The target is a putative metal-binding protein from the Terrabacteria group, and the sequence given may be one domain of it.

Target sequence: MQKTINVEGMMCVKCEGRVTKALNALEGVEVIKVSHEENVAVVEAADSVADQTLVDAVVNAGYAAAMA

Starting nanobody (VHH), numbered sequentially along the chain: EVQLLESGGGLVQPGGSLRLSCAASGRTSGILGMGWFRQAPGKGREFVATIDWSSGITYYGDSVKGRFTISRDNSKNTAYLQMNSLRAEDTAVYYCAAYYDDEDSDDPYDLELYWGQGTQVTVSS

Predicted structure:
Amino acid sequence: MQKTINVEGMMCVKCEGRVTKALNALEGVEVIKVSHEENVAVVEAADSVADQTLVDAVVNAGYAAAMA
Amino acid sequence: EVQLLESGGGLVQPGGSLRLSCAASGRTSGILGMGWFRQAPGKGREFVATIDWSSGITYYGDSVKGRFTISRDNSKNTAYLQMNSLRAEDTAVYYCAAYYDDEDSDDPYDLELYWGQGTQVTVSS
């Protein structure tokens, strides 16, 4: 299931990488795209993955997140 | 080790202003940016502002755009957050964040993130 997360606070491509790494570490989650220019992260997530789990992963990486 | 020295918080009336400071020490090379997040009691952490260290490009959360200004002084490795037109809903603990290049990693996209101890800002009528 494809999900979009609004992400704020990314400054550059290194920030994109940090968010990508944090999301890919989650069980059942695969990152499709992270863009600091569009302020989004797009993932493929198993149905069992809660939206809050996605949000928490981005926040713990040092950014702000909300489901789109 | 990186240490973030925060200052500038306090109690202020609605409509007032405060200026927060965050000075990075211990490691002065490799800094990519600095910013602030905030957390009010019973709420999640909210993005406030960041500044790209080399370019000076700034990013703001929607709730603070037009009222807060982030800036930096590269010679002092210090970021500043000027908070104007403060409202009760700005009351929170403000955490400085610093983003460093992870020079020990083979991944060119790695960075290290450091947090300050937090600075209380209270806006009370």

All structures and effects on binding described here come from computed models of the complex, and none has been measured.

The first variant carries Y109M in the binder's CDR3, where the tyrosine rests against target V13 and K14. Per the model, binding moves neither up nor down to any clear degree, and the starting design remains the parent. The methionine lies against target G17 instead. A flexible hydrophobic chain seems to find a comparable resting place on this helix, so the aromatic ring is probably dispensable.

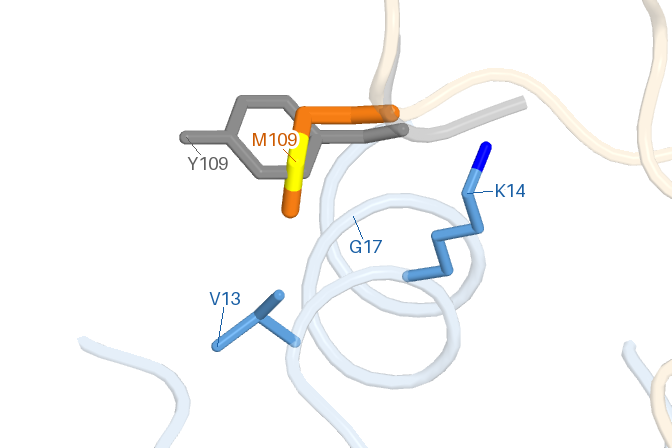
Y109M is shown near target V13, K14 and G17, with the old side chain in gray, the new one in orange and target residues in blue. These views use one predicted model apiece and draw its polar contacts as dashes; only those that persist from model to model count as bonds in the text.

The next variant combines S54E in CDR2 with L113M in CDR3. The serine has no consistent contact with the target, while the leucine grazes target R18, A61 and G62. When the pair is modeled, the complex is destabilized, and neither edit is kept. No reliable binding arrangement emerges, so there are no new contacts to inspect. Either the added negative charge or the longer hydrophobic chain could be responsible.

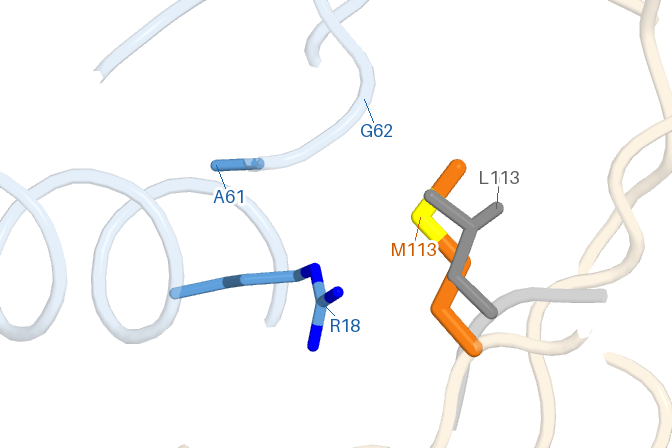
L113M is shown with target R18, A61 and G62.

Y59L and L111F are then made together. Binder Y59, in CDR2, lies against target M11. Binder L111, in CDR3, nestles among target K14, C15 and R18, and its backbone forms a hydrogen bond with R18. This variant's predicted affinity is lower than the parent's, and it is set aside. The model cannot place it with confidence. A rigid phenyl ring may fit poorly where the leucine sat, although the edit at position 59 could also contribute.

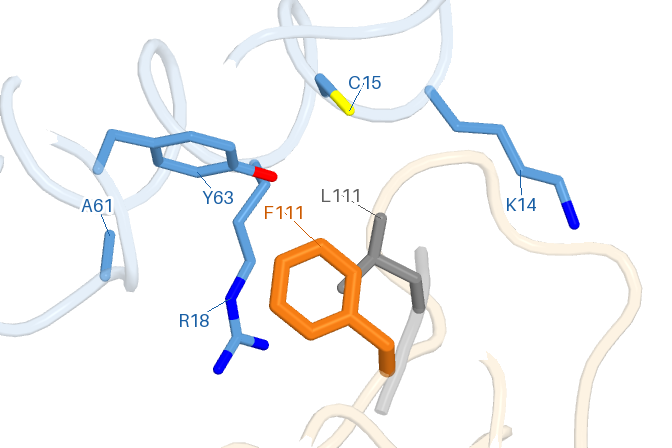
L111F is shown with target K14, C15, R18, A61 and Y63.

L113K, on its own, replaces the binder leucine that lightly touches target R18, A61 and G62. The model suggests that it leaves affinity lower than before, so the leucine stays. The docking is again uncertain. Lysine would bring a positive charge close to target R18, and it might also disturb how CDR3 folds against the rest of the nanobody.

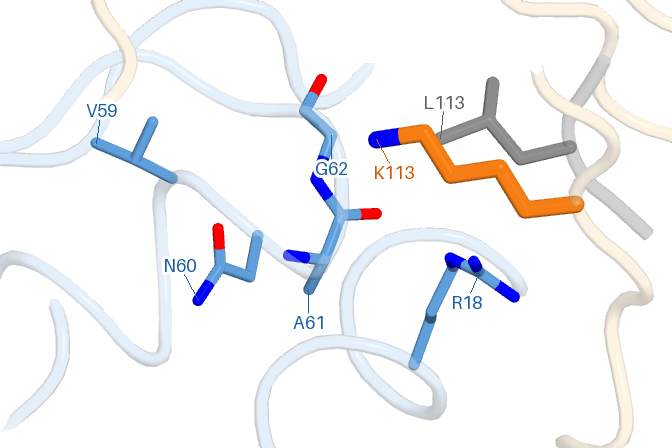
L113K is shown with target R18, V59, N60, A61 and G62.

T50N edits a CDR2 threonine that sits against target M11. In the prediction this variant outperforms the parent and takes its place. The asparagine lies against target G9 and forms a hydrogen bond with its backbone. Glycine has no side chain to shield the main chain, so an amide that reaches a little farther than threonine's hydroxyl is a natural partner, and this bond plausibly explains the gain.

Other contacts adjust as well. Binder D52 now meets target M11, binder F37 reaches target V59, and binder F47 trades target E8 and G9 for Y63, while binder W115 loses touch with target G62.

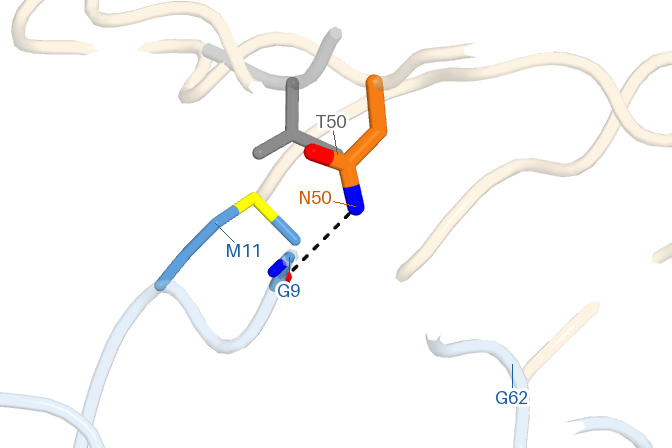
T50N is shown with target G9, M11 and G62.

On this N50 parent, L111Y alters the binder leucine held among target K14, C15 and R18. As far as predicted binding goes, the edit is strongly detrimental, and it is dropped. No dependable complex is obtained. Because the edit stands alone, it points to position 111 more firmly than the earlier phenylalanine variant could. The site probably suits the size and branched shape of leucine and cannot readily take an aromatic ring.

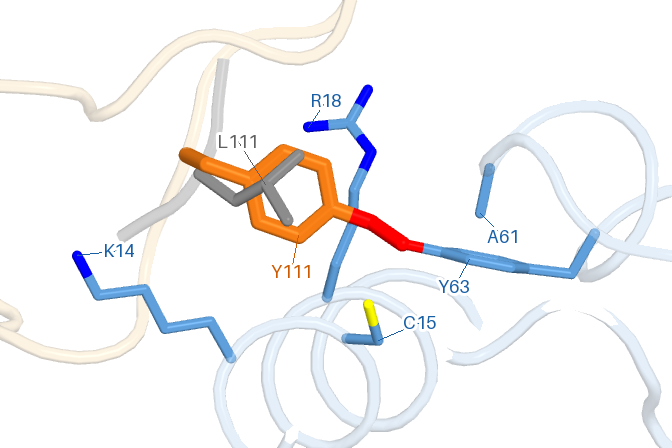
L111Y is shown with target K14, C15, R18, A61 and Y63.

D52W replaces the CDR2 aspartate that now touches target M11. Per the model, binding moves upward, and W52 joins N50 in the parent. The tryptophan contacts both M11 and C15 of the target. A carboxylate is a poor partner for these sulfur-containing side chains, whereas a broad, polarizable indole can cover them, which is the likely source of the improvement. Nearby, binder Y59 gains a hydrogen bond to the backbone of target M10. Binder N50 no longer packs against target G9, and binder Y99 loses its contact with target M11.

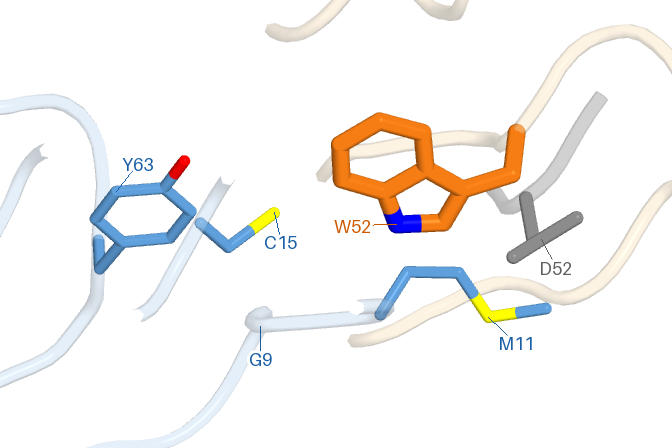
D52W is shown with target G9, M11, C15 and Y63.

The next variant pairs Y59L with Y109T. In the current parent, binder Y59 rests on target G9 and hydrogen-bonds to the backbone of M10, while binder Y109 leans on target V13. When these edits are modeled, the complex is greatly destabilized, and both are discarded. The leucine touches target E8 and has no hydroxyl with which to keep the hydrogen bond. The threonine only brushes target K14, G17 and R18, probably being too short to cover the helix as tyrosine or methionine does. The loss cannot be apportioned between the two edits.

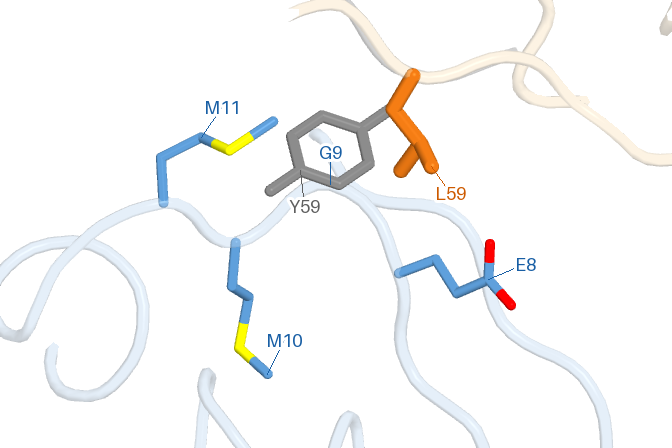
Y59L is shown with target E8, G9, M10 and M11.

L113Y returns to the binder's CDR3, where the leucine now packs against target R18. The variant's predicted affinity is far lower than the parent's, so L113 is retained. The model gives no trustworthy placement. Lysine and tyrosine have now each been unfavorable here, as was the variant containing methionine. This suggests that leucine's particular shape matters more than its modest contact implies, perhaps because it supports the loop that carries L111.

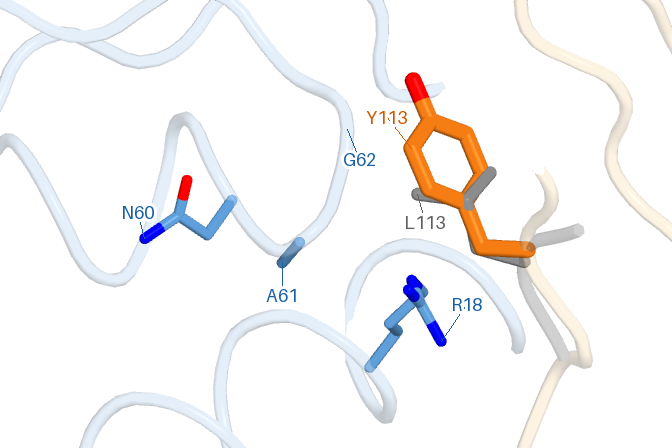
L113Y is shown with target R18, N60, A61 and G62.

S55W changes a CDR2 serine that only skims target M11. The model suggests that it leaves affinity higher than before, and the variant becomes the parent. Yet the tryptophan makes no persistent contact with the target, so the contacts do not explain the gain. An indirect effect on the CDR2 loop is possible.

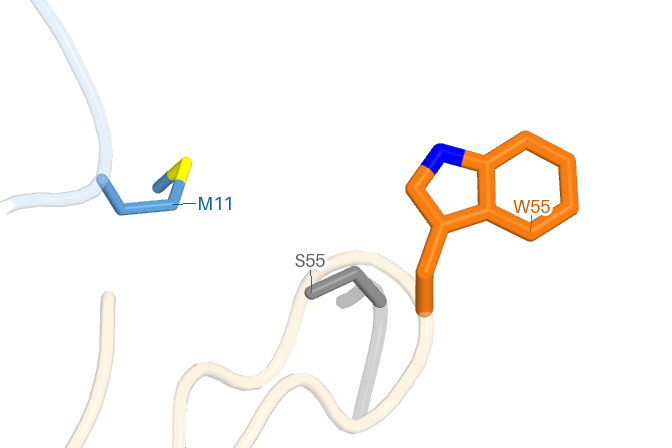
S55W is shown with target M11.

G33F in CDR1 is then combined with W55D in CDR2. Neither binder G33 nor binder W55 has a lasting contact with the target. The pair is predicted to outperform the parent and is carried forward, giving a binder with F33, N50, W52 and D55. The phenylalanine packs against target M11 and C15, while the aspartate remains out of contact.

The nanobody also shifts on the target. Binder F37 moves from target V59 and G62 to Y63 and A64, and binder R45 exchanges its packing on target V59 for a hydrogen bond to that residue's backbone. A ring filling the space left by glycine is an attractive explanation for the gain, but this variant does not separate that effect from the edit at position 55.

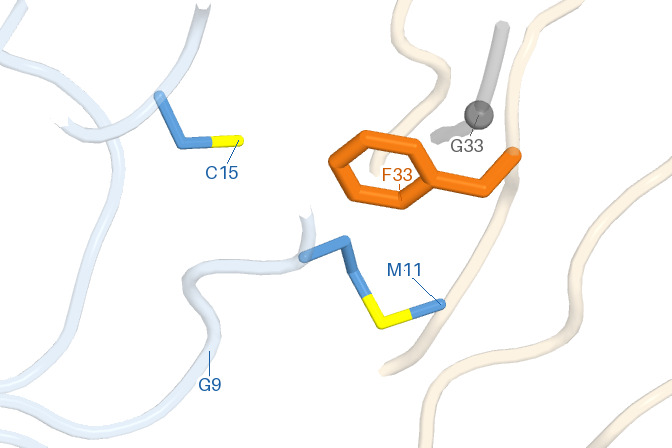
G33F is shown with target G9, M11 and C15.

F33V and Y99F come next. Binder F33 covers target M11 and C15, and binder Y99, in CDR3, lies against target Y63 and hydrogen-bonds to the backbone of G62. For predicted binding, the combination is severely detrimental, and the parent is unchanged. The variant has no well-defined position on the target. Valine lacks the reach of the ring at position 33, and phenylalanine lacks the hydroxyl that probably makes the hydrogen bond at position 99. Either change might be enough to account for the result.

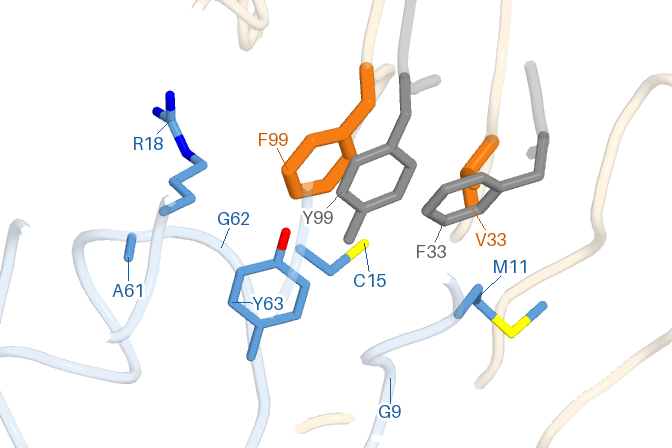
Y99F and F33V are shown with target G9, M11, C15, R18, A61, G62 and Y63.

Another variant carries F33G and W52E. In the parent, binder F33 touches target M11 and C15, and binder W52 touches target M11 and C12. Per the model, binding moves sharply downward, and neither edit is adopted. The glycine hardly reaches M11, and the glutamate keeps M11 but loses C12.

The nanobody shifts again, with binder F37 returning from target Y63 and A64 to V59 and G62. Binder F47 picks up target Y63, and binder R45 loses its hydrogen bond to target V59. Removing both rings and introducing a charge probably leaves the methionine and cysteines poorly covered, though the share of each edit is unknown.

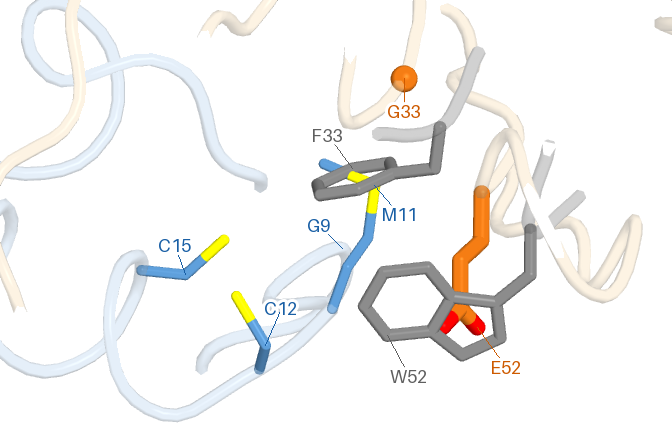
F33G and W52E are shown with target G9, M11, C12 and C15.

F33Y is next tried with N50W. Both binder positions touch target M11, with F33 also meeting C15 and N50 hydrogen-bonding to the backbone of G9. When the pair is modeled, the complex is heavily destabilized, so F33 and N50 stay. No convincing docking is found. Tryptophan removes the amide that engaged G9 and may crowd a region already occupied by rings, while tyrosine adds a hydroxyl beside largely nonpolar partners. The two possibilities cannot be told apart here.

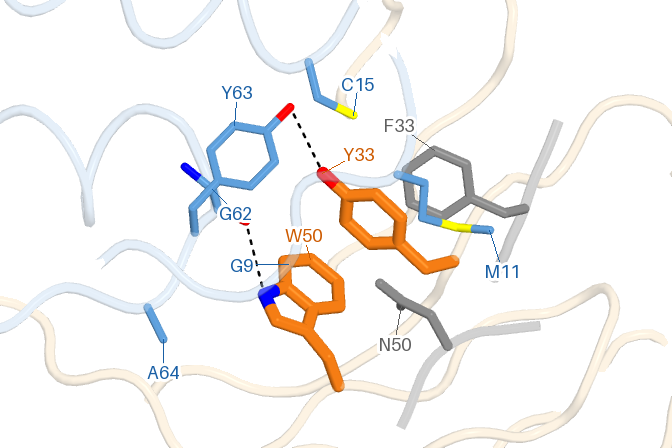
F33Y and N50W are shown with target G9, M11, C15, G62, Y63 and A64.

Y109F and L111A both fall in CDR3. Binder Y109 now rests on target G17, and binder L111 keeps its place among target K14, C15 and R18, with its backbone bonded to R18. This variant's predicted affinity is much lower than the parent's, and it is not kept. The model does not settle on a credible complex. Since position 109 accepted methionine in the starting design, the likelier cause is the gap left by shortening L111, although that edit is not tested alone.

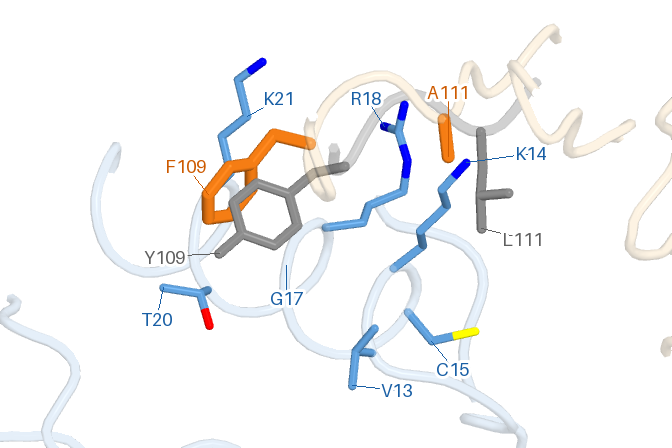
L111A and Y109F are shown with target V13, K14, C15, G17, R18, T20 and K21.

Y59V edits the binder tyrosine that, in this parent, lies against target M11. The model suggests that it leaves affinity about where it was, and the parent keeps its tyrosine. The valine also contacts M11, so a small hydrophobic group appears sufficient in this setting. The earlier losses with Y59L may therefore owe much to the accompanying edits, though those variants had different parents and leucine need not behave like valine.

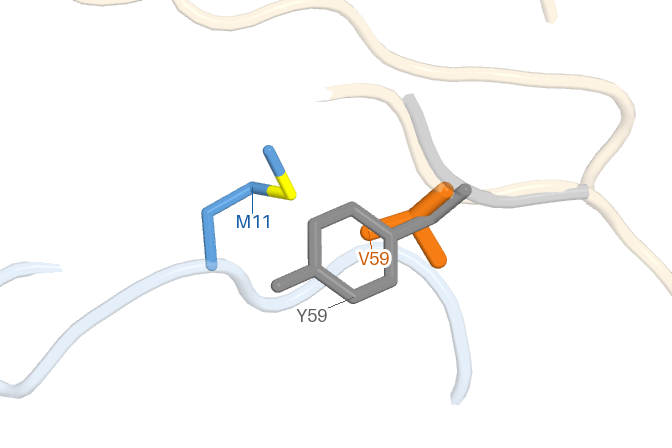
Y59V is shown with target M11.

F33T, made alone, replaces the binder ring that covers target M11 and C15. The variant is predicted to underperform the parent by a wide margin and is discarded. It yields no reliable arrangement on the target. With the edit isolated, the result supports a real role for F33 in this parent, where a short, polar side chain probably cannot supply the same packing. Earlier parents docked with glycine here, so threonine's branching or hydroxyl may impose a further cost of its own.

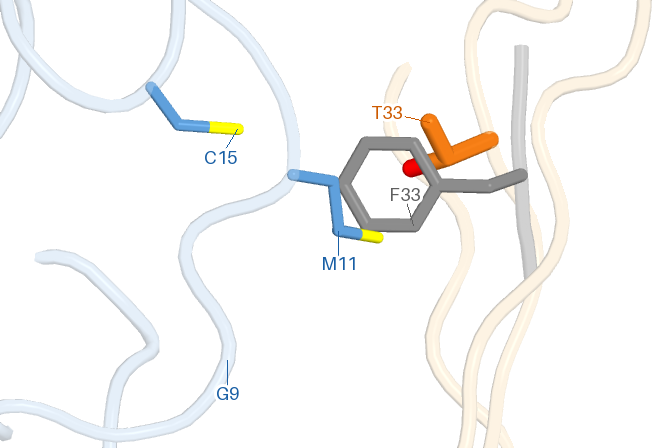
F33T is shown with target G9, M11 and C15.

The best design overall carries G33F, T50N, D52W and S55D relative to the start. It is predicted to bind far better than the starting nanobody, and its interface is modeled with confidence.

Final sequence: EVQLLESGGGLVQPGGSLRLSCAASGRTSGILFMGWFRQAPGKGREFVANIWWSDGITYYGDSVKGRFTISRDNSKNTAYLQMNSLRAEDTAVYYCAAYYDDEDSDDPYDLELYWGQGTQVTVSS

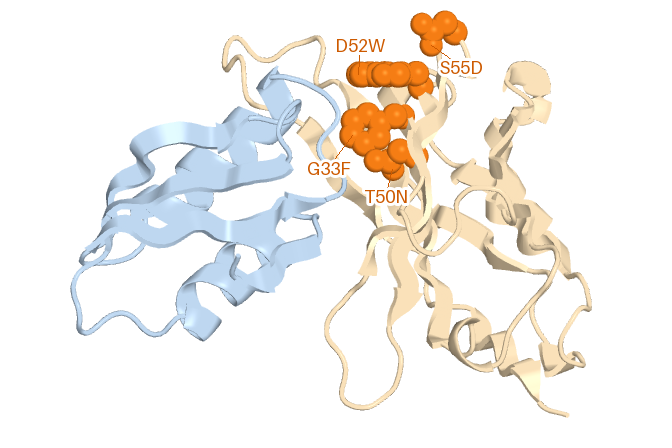
The whole final complex is shown with the target in pale blue, the binder in pale orange and the side chains that differ from the start as orange spheres.

Against this target, the predictions favor aromatic cover for the patch formed by M11, C12 and C15. Binder F33 and W52 provide it, and the small amide of binder N50 beside them bonds to the backbone of target G9. They also favor leucine at binder position 111, fitted among target K14, C15 and R18, and leucine at position 113.

The final model is further supported by contacts that were not tested individually. Binder Y99 bonds to the backbone of target G62 and packs on Y63, and the acidic binder residues D101 and D107 form salt bridges with target K14 and K21. In the framework, F37, F47 and W115 lie against target E8, G9 and G62 to A64, while R45 bonds to the backbone of target V59 and Y63.

There is some latitude at binder positions 59 and 109, where valine and methionine, respectively, are predicted to be about neutral, and position 55 shows no direct role in the final interface. The predictions argue against replacing F33 with a short side chain, putting an aromatic ring at 111, or placing lysine or tyrosine at 113. With less certainty, because the edits came in pairs, they also discourage bulk at 50, a negative charge at 52, a smaller residue at 111 and loss of the hydroxyl at 99.